The target was an IDEAL domain-containing protein from Bacillaceae: MRDEIALKELYYQVLKTCFAYEIHMEPGMTFIDMWKALIVKMDDQTKAVLKARLQEDVQEKRGTTFEKMLVLLERQEKSLKESRKQIG

The starting design was a minibinder of 68 residues: SEANLPFTPKDRARLSKPMERFMKEERRYLKAKGDGKKLPKAKRELAKAFREASDVMEKIMREKAAAQ

The site combined a target helix bearing Lys8, Tyr11, Tyr12, Lys16 and Phe19 with a loop from Met25 to Phe31 and the nearby Met34. The binder met it with an N-terminal loop and two helices. All structures and outcomes here were computed, and remain plausible but untested predictions. Each variant was made from, and compared with, the best design so far, called the baseline.

## Variant 1: Phe7→Val

Phe7→Val was far inferior by the score. In the binder's loop, phenylalanine had rested against target Tyr12 and Lys16; with valine, the binder could not be placed reliably. The short, branched side chain probably failed to reach that surface.

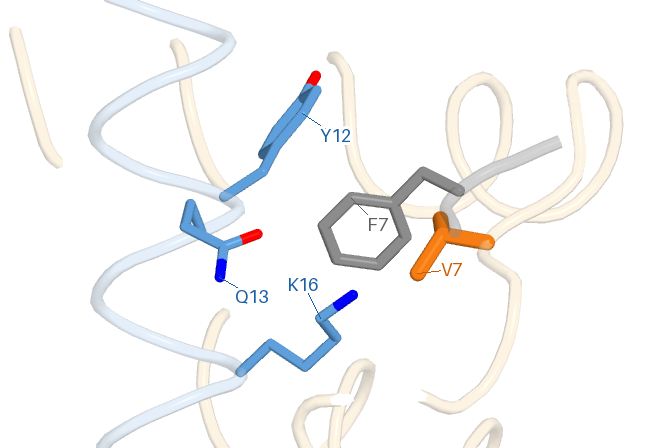
Phe7→Val, with the old side chain gray, the new one orange, and target Tyr12, Gln13 and Lys16 blue. Here and below, any dashes link polar atoms that lie close in one sampled model; the text follows the consensus of the predictions, so the two can differ.

## Variant 2: Glu2→Leu and Glu58→Leu

With Glu2→Leu and Glu58→Leu, predicted affinity was much lower. Binder Glu2, in the loop, had only grazed target Lys16, Phe19 and Ala20, while Glu58, in the second helix, lay against Phe19. Although leucine often suits an aromatic neighbour, no convincing complex emerged, and neither replacement could be blamed individually.

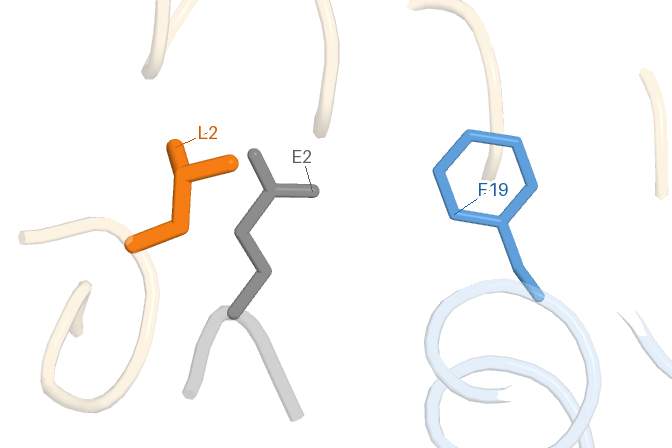
Glu2→Leu, overlaid on the baseline pose near target Phe19.

## Variant 3: Leu15→Trp

Leu15→Trp gave a far inferior score. Leucine in the binder's first helix had packed against target Tyr12, and the variant had no dependable binding arrangement. The bulky indole ring may have crowded a space sized for leucine.

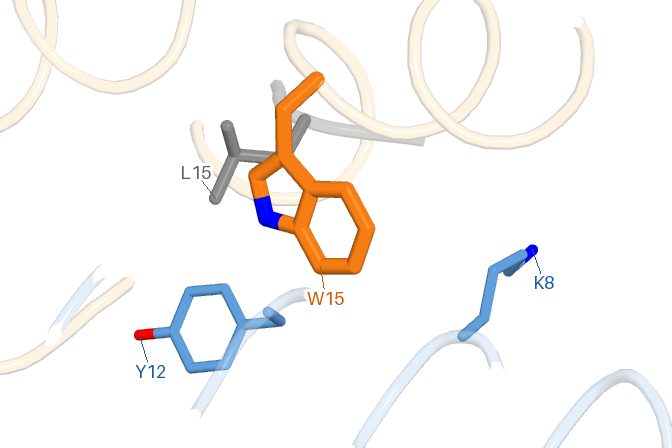
Leu15→Trp beside target Lys8 and Tyr12.

## Variant 4: Ala47→Val

Ala47→Val sharply lowered predicted affinity. Alanine in the binder's second helix had sat against target Pro27. With valine the binder's placement became uncertain, suggesting that this close approach left little room for extra methyl groups.

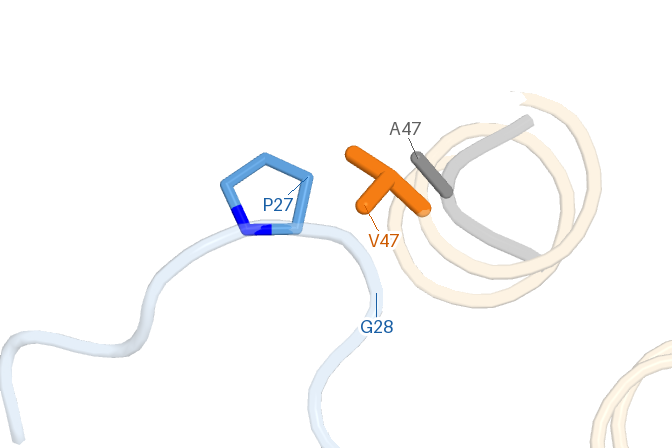
Ala47→Val, superposed on the baseline pose by target Pro27 and Gly28.

## Variant 5: Phe7→Leu and Glu26→Val

Together, Phe7→Leu and Glu26→Val were far inferior by the score, and no reliable complex was predicted. Binder Phe7 had contacted target Tyr12 and Lys16. Binder Glu26, in the first helix, had packed against target Tyr11, Thr30 and Phe31, hydrogen-bonding to Tyr11 and the Phe31 backbone. A valine side chain cannot make such bonds, but this pair alone did not show which replacement mattered.

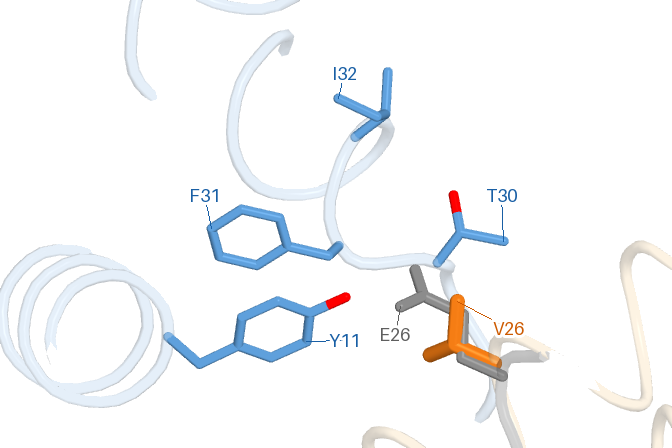
Glu26→Val, overlaid on the baseline pose with target Tyr11, Thr30, Phe31 and Ile32.

## Variant 6: Asn4→Gln and Met61→Gln

Predicted affinity was lower with Asn4→Gln and Met61→Gln. Binder loop position 4, previously without a lasting contact, now brushed target Lys16, Thr46 and Val49. In the second helix, Met61 had leaned on target Lys16, which glutamine scarcely reached. Lost nonpolar packing was a possible cause, though the replacements were not separated.

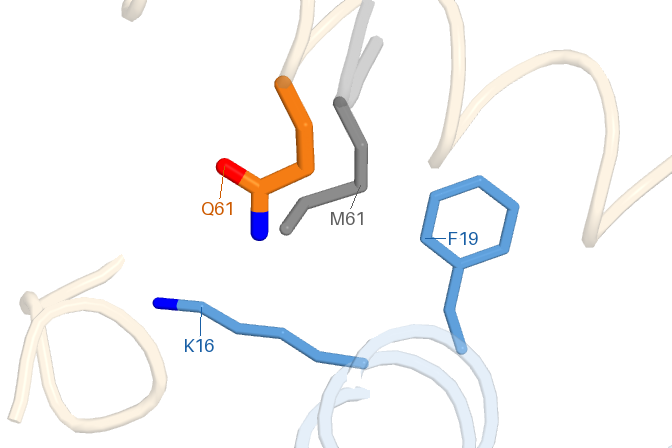
Met61→Gln near target Lys16 and Phe19.

## Variant 7: Glu2→Ser and Leu46→Phe

Glu2→Ser with Leu46→Phe was far superior by the score, and both entered the baseline. In the binder's second helix, Leu46 had touched only target Gly28; phenylalanine spread across Gly28, Met29 and Thr30. Binder Ser2 merely grazed target Ala20, and binder Phe50 lost its contact with target Met34. A flat ring covering more of the target loop offered a plausible explanation, but a contribution from serine could not be excluded.

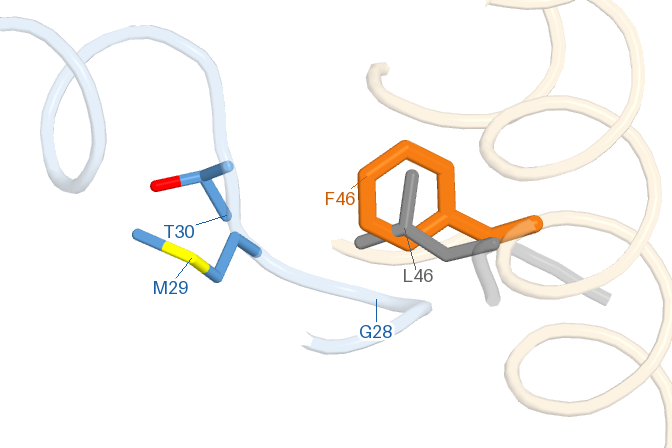
Leu46→Phe with target Gly28, Met29 and Thr30.

## Variant 8: Glu26→Ile and Met61→Ile

Combining Glu26→Ile and Met61→Ile left predicted affinity much lower and the binding arrangement unresolved. Isoleucine could not reproduce the hydrogen bonds from binder Glu26 to target Tyr11 and Phe31. It was also shorter and less flexible than binder Met61, which in this baseline lay against target Lys16 and Phe19. Either change could have contributed.

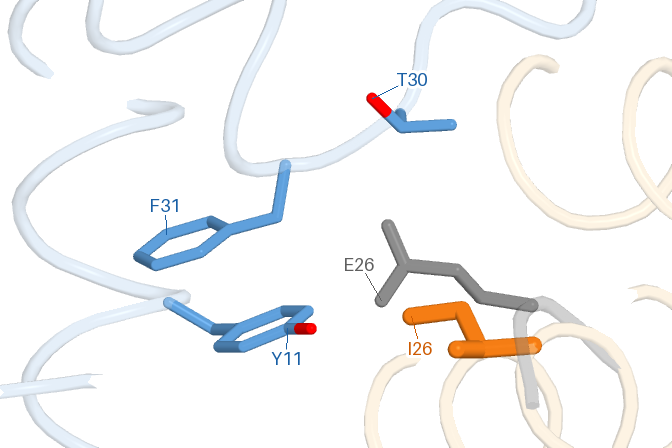
Glu26→Ile, superposed on the baseline pose beside target Tyr11, Thr30 and Phe31.

## Variant 9: Ser54→Glu

Ser54→Glu was inferior by the score. Serine in the binder's second helix had fitted against target Phe19, whereas glutamate only skimmed target Leu15. Binder Met57 also lost touch with Phe19, although binder Arg12 and Phe50 gained contacts elsewhere. A larger, charged side chain seemed poorly suited to this nonpolar patch.

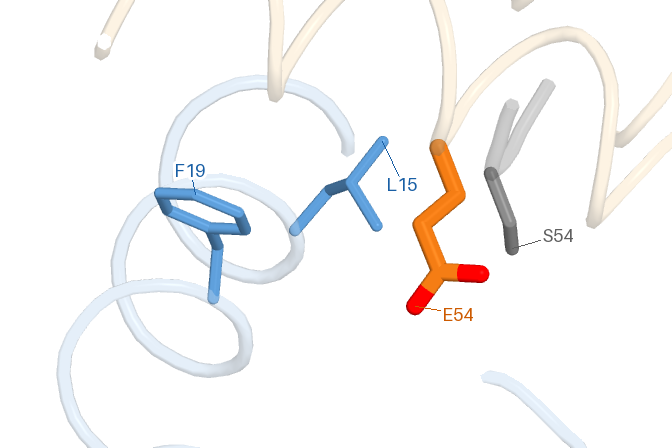
Ser54→Glu near target Leu15 and Phe19.

## Variant 10: Phe22→Val

After Phe22→Val, predicted affinity was far lower. From the binder's first helix, the ring had bridged target Tyr11 and Met34; valine reached only Tyr11. Binder Phe46 and Ala47 lost contacts with target Gly28 and Pro27, respectively, and new contacts from binder Tyr29 and Phe50 did not compensate. Shrinking this residue apparently altered how both helices sat.

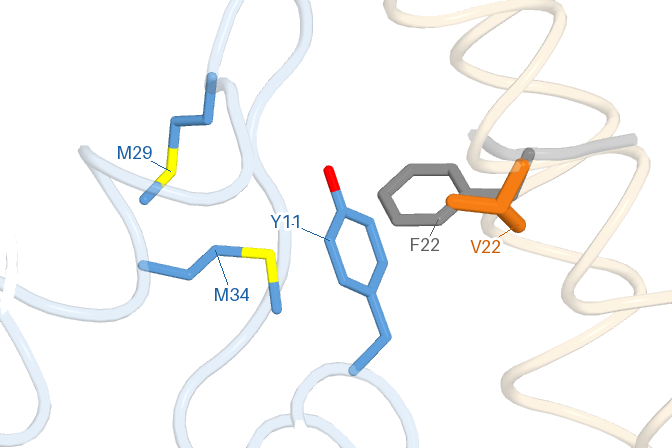
Phe22→Val among target Tyr11, Met29 and Met34.

## Variant 11: Phe7→Leu

On its own, Phe7→Leu was superior by the score and was carried forward. Leucine kept the binder loop's packing against target Tyr12 and Lys16, while binder Arg12 gained packing and a backbone hydrogen bond with Tyr12. Leucine may have retained the reach that valine lacked while letting its neighbours settle closer. This also pointed to Glu26→Val as the likelier liability in variant 5, although the baseline had since changed.

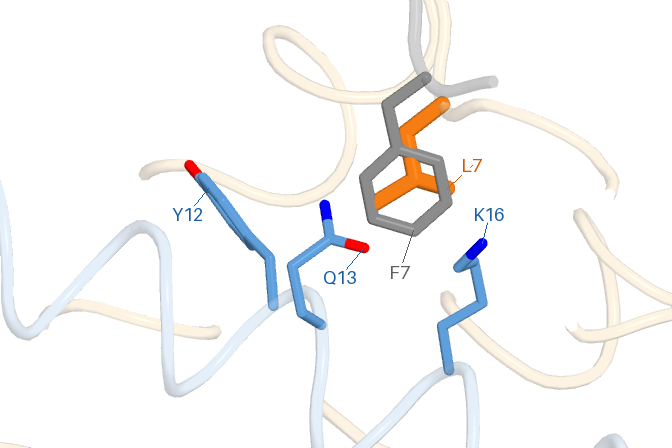
Phe7→Leu beside target Tyr12, Gln13 and Lys16.

## Variant 12: Phe50→Lys

Phe50→Lys gave higher predicted affinity and joined the baseline. Phenylalanine in the binder's second helix had lain against target Met25, Glu26 and Pro27. Lysine kept the Met25 contact and hydrogen-bonded to the backbone of target Glu26, Pro27 and Met29, while binder Glu26 regained packing with target Phe31. Loops often expose carbonyl oxygens, and lysine's ammonium group probably satisfied these as a phenyl ring could not.

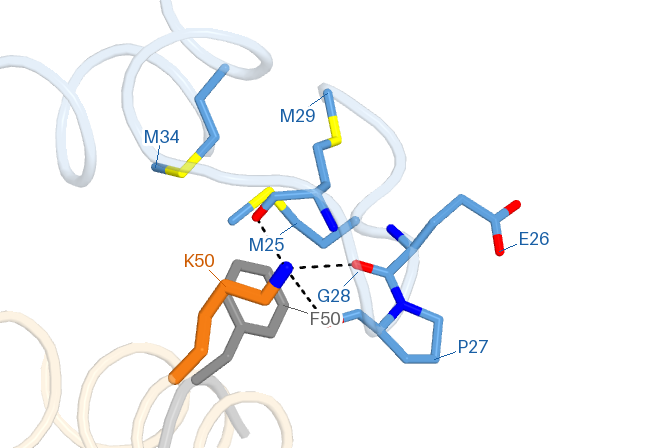
Phe50→Lys with target Met25 through Met29, and Met34.

## Variant 13: Glu20→Gln

Glu20→Gln left the score essentially unchanged and was not retained. Glutamine in the binder's first helix preserved glutamate's packing against target Lys8 but lost the salt bridge, while binder Lys43 gained contact with target Pro27. The charge pair seemed dispensable, as is common where water competes for both partners.

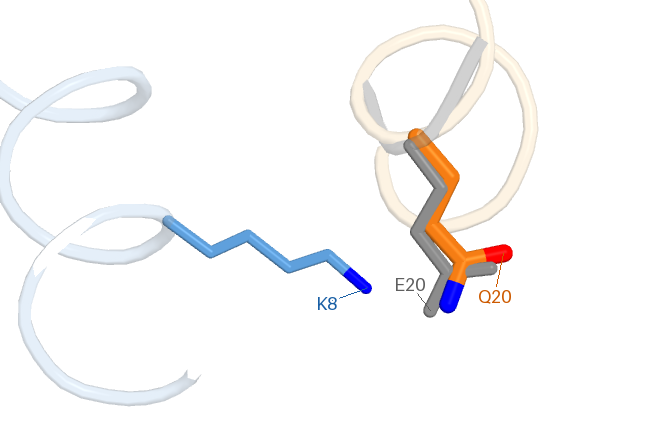
Glu20→Gln next to target Lys8.

## Variant 14: Ser1→Val

With Ser1→Val, predicted affinity was about the same, and the baseline stood. Neither residue made a persistent target contact from the tip of the binder's loop, so the added nonpolar surface presumably had nothing to cover.

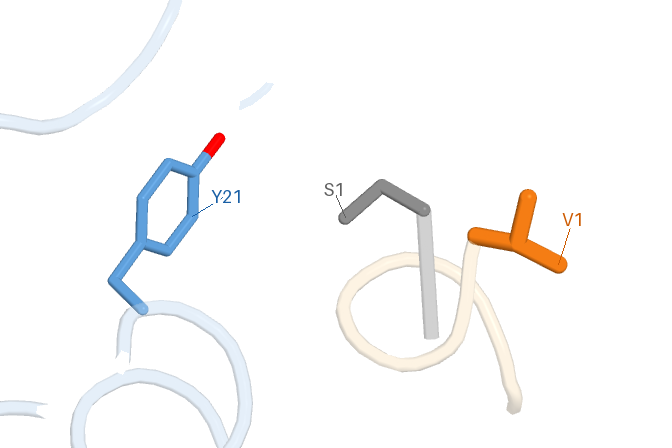
Ser1→Val shown with target Tyr21.

## Variant 15: Glu20→Asp

Glu20→Asp was comparable by the score and was set aside. The shorter acid kept the salt bridge to target Lys8 but lost the packing, and binder Ser16 gained a backbone hydrogen bond with that lysine. Taken with glutamine, this suggested that position 20 could give up either interaction at little cost.

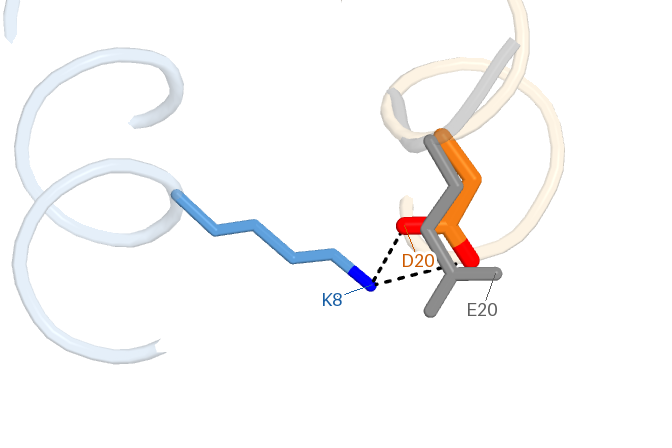
Glu20→Asp beside target Lys8.

## Variant 16: Ser2→Glu and Glu26→Arg

Ser2→Glu with Glu26→Arg proved far inferior by the score, yielding no trustworthy complex. Binder Ser2 had only brushed target Ala20, whereas binder Glu26 had hydrogen-bonded to target Tyr11 and the Phe31 backbone. Arginine, longer and positively charged, donates hydrogen bonds where glutamate accepts them. It was the likelier cause, though its effect was not isolated.

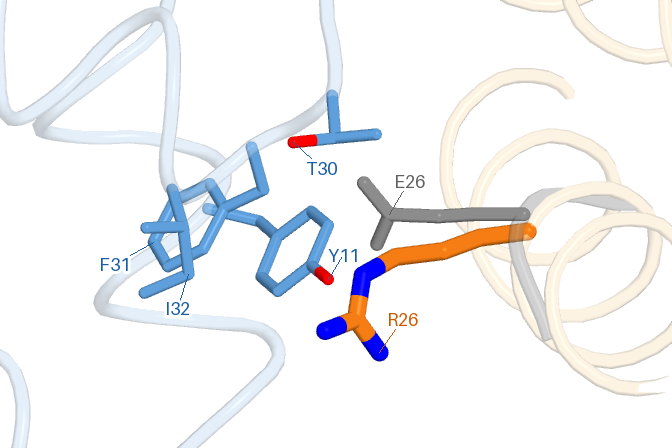
Glu26→Arg, overlaid on the baseline pose near target Tyr11, Thr30, Phe31 and Ile32.

## Variant 17: Leu5→Gln and Phe22→Ile

Leu5→Gln and Phe22→Ile together made predicted affinity much lower. Binder loop position 5 kept its backbone hydrogen bond with target Lys16. Isoleucine at position 22, like valine, contacted target Tyr11 but missed Met34. Binder Glu26 exchanged packing against target Tyr11 for Thr30. The resemblance to variant 10 implicated the missing ring, without clearing glutamine.

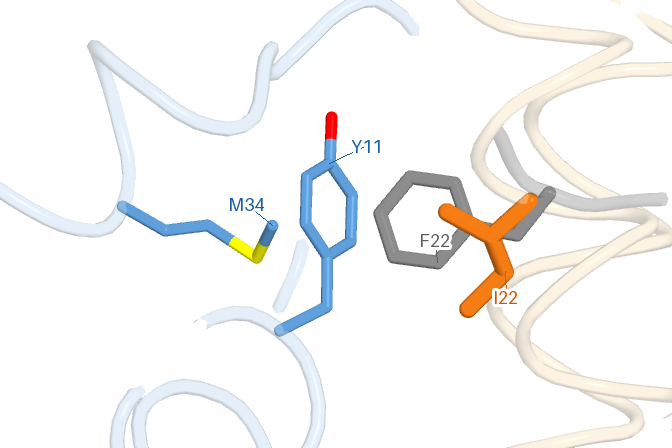
Phe22→Ile with target Tyr11 and Met34.

## The resulting design

Variant 12 was the best overall, far superior to the start by the score. It carried Glu2→Ser, Phe7→Leu, Leu46→Phe and Phe50→Lys.

Its sequence was: SSANLPLTPKDRARLSKPMERFMKEERRYLKAKGDGKKLPKAKREFAKAKREASDVMEKIMREKAAAQ

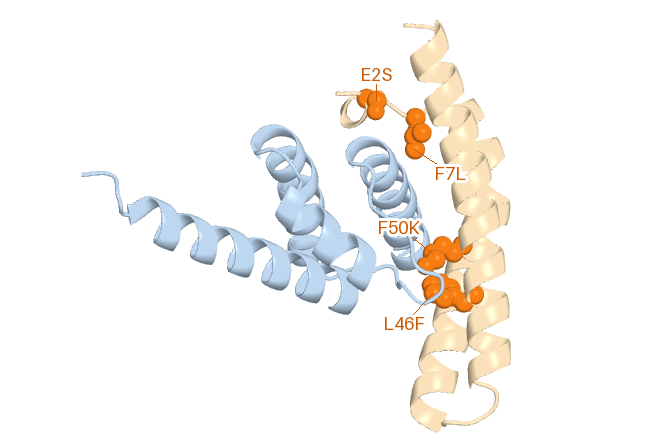
The final complex, with the target pale blue, the binder pale orange, and side chains that differ from the start as orange spheres.

Along the target helix, the predictions favored nonpolar side chains of well-matched size: leucines at binder positions 7 and 15 against target Tyr12, and phenylalanine at 22 spanning target Tyr11 and Met34. Binder Met19, Met23 and Met57 also packed there but were never varied. Binder Glu26 appeared valuable as a hydrogen-bond acceptor for target Tyr11 and Phe31, although it was only ever replaced alongside another residue.

Against the target loop, the predictions favored a small alanine at binder position 47, a lysine at 50 to donate hydrogen bonds to the backbone, and probably an aromatic ring at 46. Binder positions 1 and 20 tolerated the replacements tried. The choices to avoid, on this computed evidence, were valine at 7 or 22, added bulk at 15 or 47, glutamate at 54 and, less certainly, the loss of binder Glu26 or Met61.